# Editing a nanobody against a Streptomyces phosphopantetheinyl transferase

Our target was a 4'-phosphopantetheinyl transferase domain-containing protein from Streptomyces: MWPEASDISVRPGECHVWTARAVSVVEGLSALLDARERRVYESLTGAPVRAQYLTAHALLRTVLGGALDRDPASLVFAAGPHGKPYLPDSALEFSLSHSGDMVAVALAPDAPVGVDVQQVPEPSAELPLPVLSAGERAVYERVPASERAAAFASYWVRKEAVLKATGEGLRVDPSRLTVSAPGRPARLLGWRGRDEGGPRLPVRLHDVETGEGYRAAVALLGGPHRIVRRSR

Our starting nanobody, numbered sequentially along its chain, was: QVQLVESGGGLVQAGGSLRLSCAASGFISSIRAMNWFRRAPGKEREFVAAIKKITGITFYTDSVQGRFTISRDHAKNTVSLQMNSLRPEDTAVYYCAALAWRPSKDYKYWGQGTRVTVSA

The two are predicted to dock like this:
Amino acid sequence: MWPEASDISVRPGECHVWTARAVSVVEGLSALLDARERRVYESLTGAPVRAQYLTAHALLRTVLGGALDRDPASLVFAAGPHGKPYLPDSALEFSLSHSGDMVAVALAPDAPVGVDVQQVPEPSAELPLPVLSAGERAVYERVPASERAAAFASYWVRKEAVLKATGEGLRVDPSRLTVSAPGRPARLLGWRGRDEGGPRLPVRLHDVETGEGYRAAVALLGGPHRIVRRSR
Amino acid sequence: QVQLVESGGGLVQAGGSLRLSCAASGFISSIRAMNWFRRAPGKEREFVAAIKKITGITFYTDSVQGRFTISRDHAKNTVSLQMNSLRPEDTAVYYCAALAWRPSKDYKYWGQGTRVTVSA
């Protein structure tokens, strides 16, 4: 079910996470898109790609509209690096991710936030193993072969969530980050070269339950946050 | 509350450059982002650029991408907008804005504006 705006209240110290499946696209959602988004949507080929785009942007607008008590269609976004959405008239922190037919949105009113979702790769897929740190690689190589695709997805989303929360995305080689193993509570364990530059806030990292075939994580900068899973 | 003071506006020929500055004072610990907006004669105010306080991530409207650069000086609580390759269409009053978060409500603070005129 699509989130209802009346249920959206995010307090300091909370991080709320929504997920949605693109295969449940509802007619009329395209009316939530602005002109730029509609042009992108109309230029996409293939039903799955169109459904993913529509679901991601409609969900984001619905959630932000509810949290801000504003009409979702009235929100005006600007784009940042690699198309990252920015809301110029609000200080609300948010993050958007999608993979396969899954979309995730995270909101935190008081902290930079990053969310990442990843479809578990097919067992036969070539995995980009160089993104793992040396310590992560050693642990990964001991994972039974049947579990490796899922383990890799867990490492990937944990690292990506951190990089999104910090704003360092593609600027930082992911192998410089070390996160905890998939069977352990999610934590950032190390970051080679992180002390370059100014002061650093603590990084908090959490797994997000997504159901079969996906892995997801959320990261926040600063103090502890309670993760609130919202309705699907 | 937050006070914002802009400076650096003026008259410049097309192709030229200007650097706007915005100094923030008051309860600046609540600031999450510093924005520039502009209002051209006869038009609505529009977003130009932003920089996030904690992460330093920058955002730009399409028409200024590659020409304008927003930057900050943490020590001075100052945000600058370097405007290069200026065009007559950039003529506007430029406003500095601070986005601040407080429990239960967002706040936006505005400067008085600084005029930029780009002659053909």

Every structure and binding outcome that follows was predicted by computer, and none was measured.

## Step 1: I57R

We began in the nanobody's CDR2 loop with I57R, which was predicted to be deleterious. Like isoleucine, the arginine lay against target Pro81 and Gly167, and it added a hydrogen bond to the backbone of target Lys164. Elsewhere, though, binder Phe59 lost target Lys84 and binder Trp101 lost target Asp110, which may have outweighed the new bond. The starting design remained our baseline.

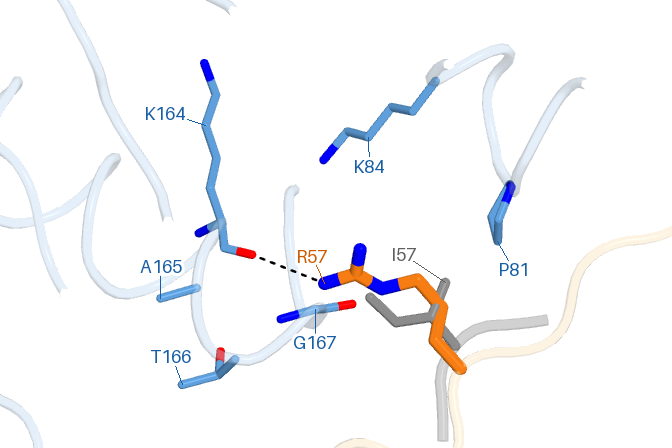
I57R near target Pro81, Lys164 and Gly167, with the old side chain gray, the new one orange and target residues blue. Throughout, dashed lines are the polar contacts of just the one model drawn; only those that persist from model to model count as bonds in the text.

## Step 2: L99F, S104G and D106E

Next came three CDR3 edits, L99F, S104G and D106E, together predicted to be deleterious. Phe99 kept leucine's contacts with the target's Asp89–Ala91 loop, and Gly104 made a backbone hydrogen bond with target Val10. The longer Glu106 retained target Ser90 while reaching Leu68 and the backbone of Ala91, and binder Trp101 gained contacts too.

Against that, binder Arg32, Phe47 and Phe59 each lost a partner. We could blame no single edit, and kept none.

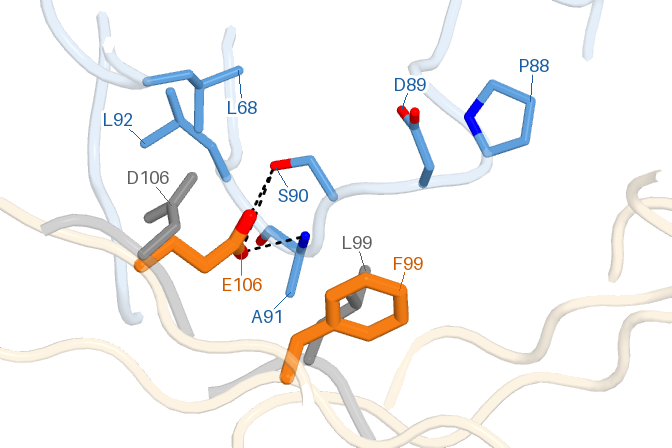
L99F and D106E near target Leu68 and Pro88–Leu92, with the old binder overlaid on the new pose.

## Step 3: K52R

K52R alone, in CDR2, was predicted to be strongly deleterious. Lys52 had rested against target Tyr86 and formed a salt bridge with target Glu93. Arginine stayed by the tyrosine but hydrogen-bonded to the backbone of target Ser90 instead. Its charge was the same, yet in this setting it missed the acid, which probably contributed to the drop. The baseline stood.

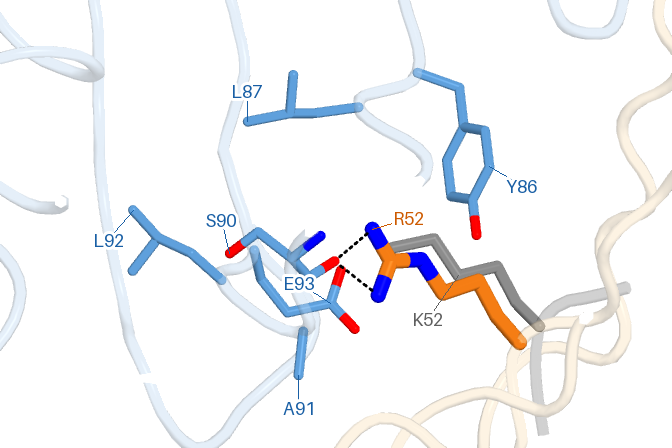
K52R with target Tyr86, Ser90 and Glu93.

## Step 4: K52R, L99F and D106E

What about K52R, L99F and D106E together? This combination was predicted to be strongly beneficial, and it became the baseline.

The nanobody shifted on the target. Arg52 now reached target Glu93, and Glu106 formed a salt bridge with target Arg70 while hydrogen-bonding to Ser90 and the backbone of Ala91. Phe99 covered the same target loop as before. Binder Trp101 gained target Leu68 and Leu92, plus a hydrogen bond to the Val10 backbone. Some contacts went, including the hydrogen bond from binder Asn35 to target Tyr86.

Notice that each edit had already appeared in a losing design. Their value seemed to depend on one another, perhaps through a pose that allowed both salt bridges.

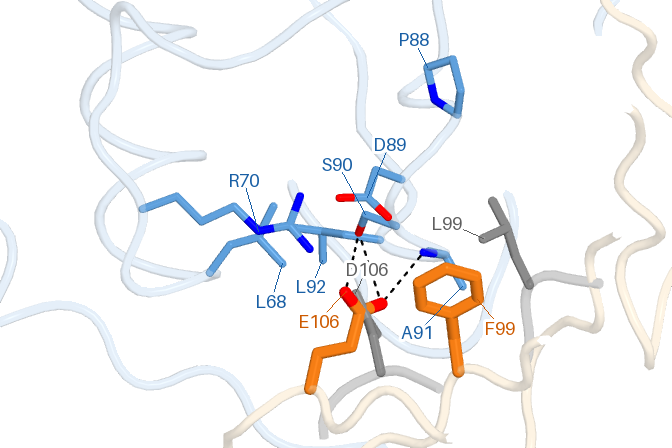
D106E and L99F beside target Leu68, Arg70 and Pro88–Leu92.

## Step 5: S104W

The prediction for S104W, in CDR3, was deleterious. The small serine had hydrogen-bonded to target Ser9, whereas tryptophan leaned against target Arg11. The added bulk apparently did not repay the lost polar contact, so serine stayed.

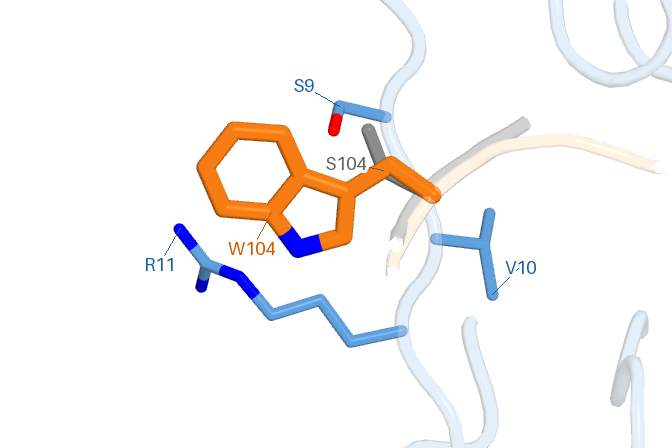
S104W next to target Ser9, Val10 and Arg11.

## Step 6: W101R

Also in CDR3, W101R was predicted to be strongly deleterious. Trp101 had nestled among target Pro12, Leu68, Leu92 and Pro109 while bonding to the Val10 backbone. Arginine kept only Pro109, and binder Glu106 lost its salt bridge to target Arg70. Despite a few gains elsewhere, a flexible, charged chain seemed a poor match for this nonpolar patch, and we dropped the edit.

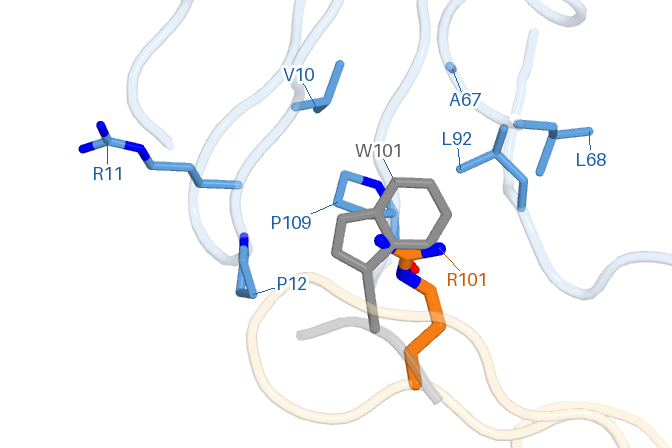
W101R among target Val10, Pro12, Leu68, Leu92 and Pro109.

## Step 7: E106Y

With E106Y, the predicted effect was strongly deleterious. Glu106 had tied CDR3 to target Arg70, Ser90 and Ala91. Tyrosine, bulky and uncharged, could not have supplied that salt bridge. The variant could not be placed reliably on the target, so this explanation rested on the old contacts alone. We kept glutamate.

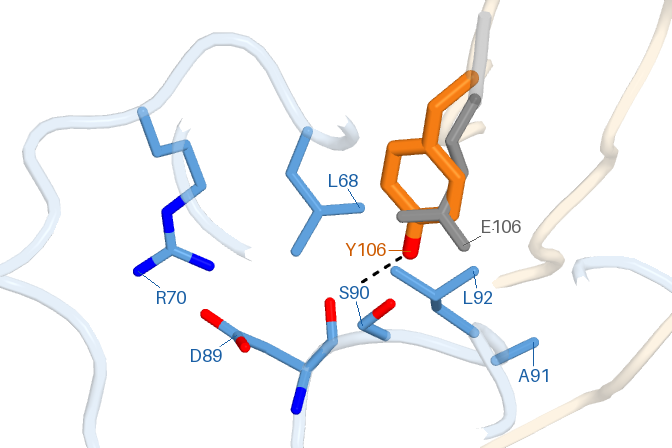
E106Y with target Leu68, Arg70, Ser90 and Ala91.

## Step 8: W101M

We then came to W101M, predicted to be strongly deleterious. Of tryptophan's partners, methionine held only target Pro109. Being hydrophobic was evidently not enough: the site seemed to favor the broad indole ring, which could span the patch and also donate a hydrogen bond. The baseline was unchanged.

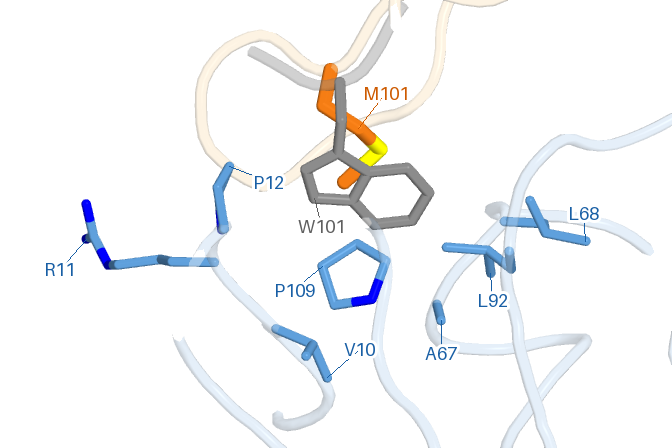
W101M among target Val10, Pro12, Leu68, Leu92 and Pro109.

## Step 9: R52K

Restoring the original lysine with R52K was predicted to be strongly deleterious. Lys52 still paired with target Glu93, so the local contact did not explain it. The losses lay in CDR3, where Ser104 let go of target Ser9 and Glu106 of target Arg70. Arginine may have helped hold this design in a pose that suited those distant bonds, and we retained it.

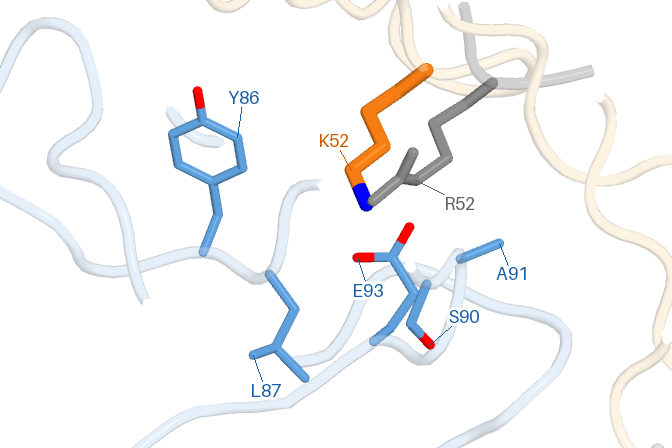
R52K near target Tyr86, Ala91 and Glu93.

## Step 10: E106R

A charge reversal, E106R, was predicted to be strongly deleterious. No dependable bound structure emerged, so we had no new contacts to read. Plausibly, replacing the acid that faced target Arg70 with a base turned attraction into repulsion. The edit was discarded.

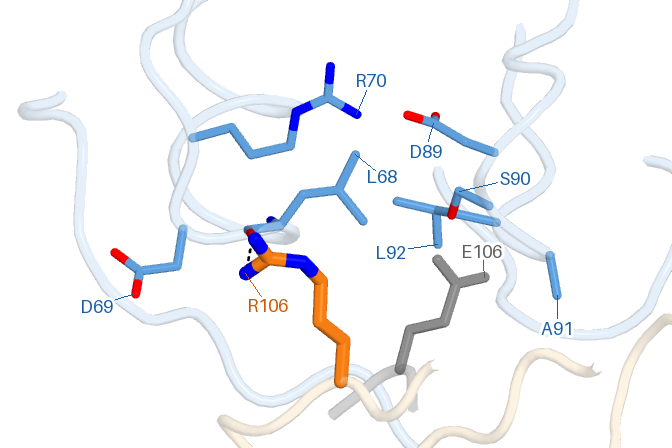
E106R with target Leu68, Asp69, Arg70 and Ser90.

## Step 11: I57R, F99L and S104G

Taken together, I57R, F99L and S104G were predicted to be deleterious. Arg57 found new contacts around target Pro112, Ala165 and Thr166. However, the smaller Leu99 no longer reached target Asp89, and Gly104 only grazed the surface, without serine's hydrogen bond. Salt bridges from binder Glu106 to target Arg70 and from binder Lys108 to target Asp89 also vanished. This step alone could not separate the edits, and the baseline held.

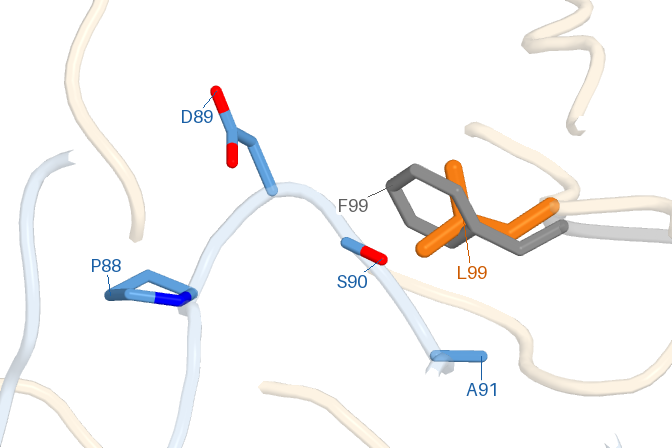
F99L against target Pro88, Asp89, Ser90 and Ala91.

## Step 12: I57R

On its own, I57R was now predicted to be beneficial, and it joined the baseline. Ile57 had had no lasting partner in this pose. The longer arginine reached target Pro112 and Thr166 and hydrogen-bonded to the backbones of Ala165 and Thr166, which apparently outweighed the nearby positive charge of target Lys84.

Recall step 1, where the same edit met different partners and fared worse. The shifted pose probably made the difference. This result also pointed to F99L, S104G or both as the trouble in step 11.

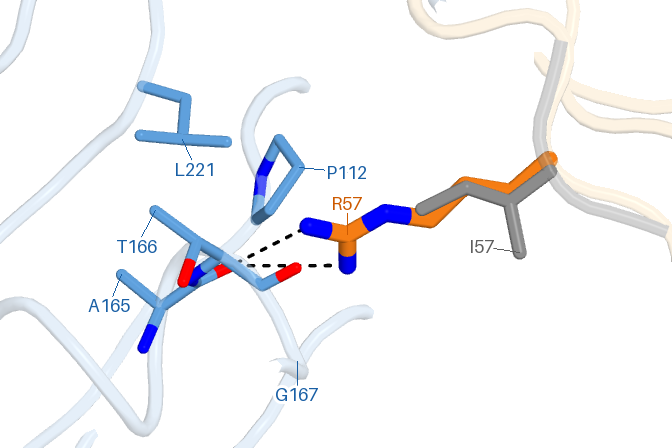
I57R beside target Pro112, Ala165 and Thr166.

## Step 13: A33Y, P103Q and E106I

For A33Y in CDR1 with P103Q and E106I in CDR3, the prediction was strongly deleterious. Ala33 and Pro103 had only brushed the target, while Glu106 had made polar bonds that an isoleucine side chain could not. That made E106I the natural suspect, but with three edits and no trustworthy placement, the cause stayed uncertain. None was carried forward.

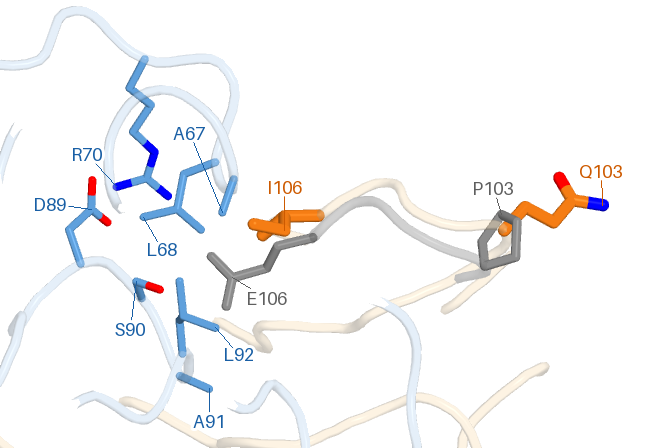
E106I and P103Q, with the variant overlaid on the earlier pose, near target Leu68, Arg70 and Ser90.

## Step 14: R52K

With Arg57 in place, R52K was predicted to be deleterious. Lysine kept the salt bridge to target Glu93 and hydrogen-bonded to the backbone of target Ala91, a residue that arginine had rested against. Binder Ala33 also gained contact with that alanine. These contacts offered no clear reason for the decline, and arginine stayed.

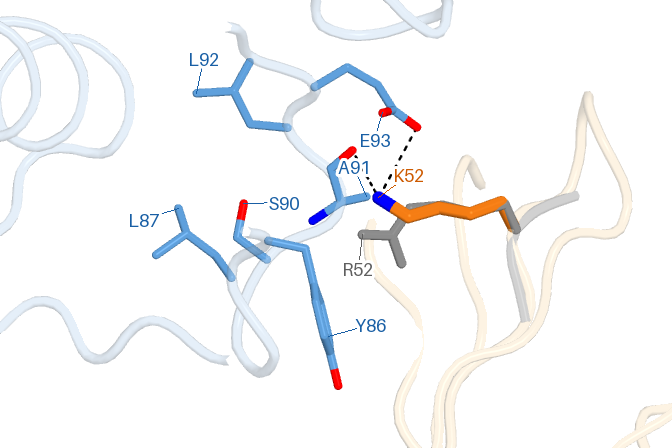
R52K with target Tyr86, Ala91 and Glu93.

## What this target wanted from a binder

The best design came from step 12. It carried K52R, I57R, L99F and D106E, and was predicted to bind far better than the start.

Its sequence was: QVQLVESGGGLVQAGGSLRLSCAASGFISSIRAMNWFRRAPGKEREFVAAIRKITGRTFYTDSVQGRFTISRDHAKNTVSLQMNSLRPEDTAVYYCAAFAWRPSKEYKYWGQGTRVTVSA

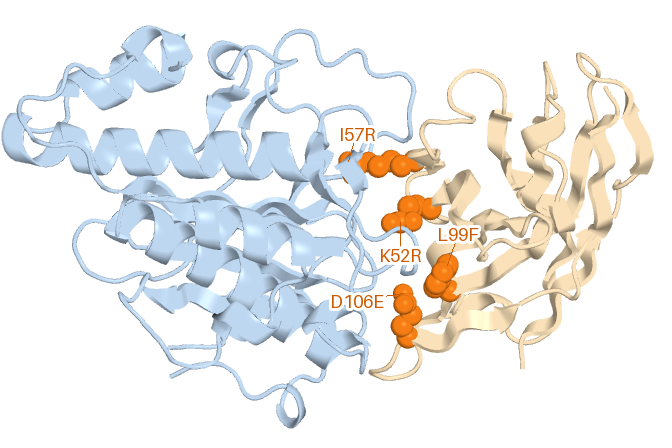
The final complex, with the target pale blue, the binder pale orange and the side chains changed from the start as orange spheres.

So what did the predictions favor? In CDR3, they favored tryptophan at 101 for the target's patch of leucines and prolines, and glutamate at 106 for target Arg70, Ser90 and Ala91. Phe99 covered the target's Asp89–Ala91 loop, though its contribution was never isolated, and a small, polar serine at 104 suited target Ser9.

In CDR2, they favored arginine at 52, facing target Glu93, and at 57, facing the target backbone at Ala165 and Thr166. Both helped only alongside Phe99 and Glu106. Binder Phe47 and Phe59 flanked target Tyr86, and binder Lys108 paired with target Asp89, but these positions were never varied.

The predictions argued against flexible replacements for Trp101, uncharged or positive residues at 106, tryptophan at 104, and a return to lysine at 52 once CDR3 had changed. They also favored retesting a rejected edit after the pose had moved.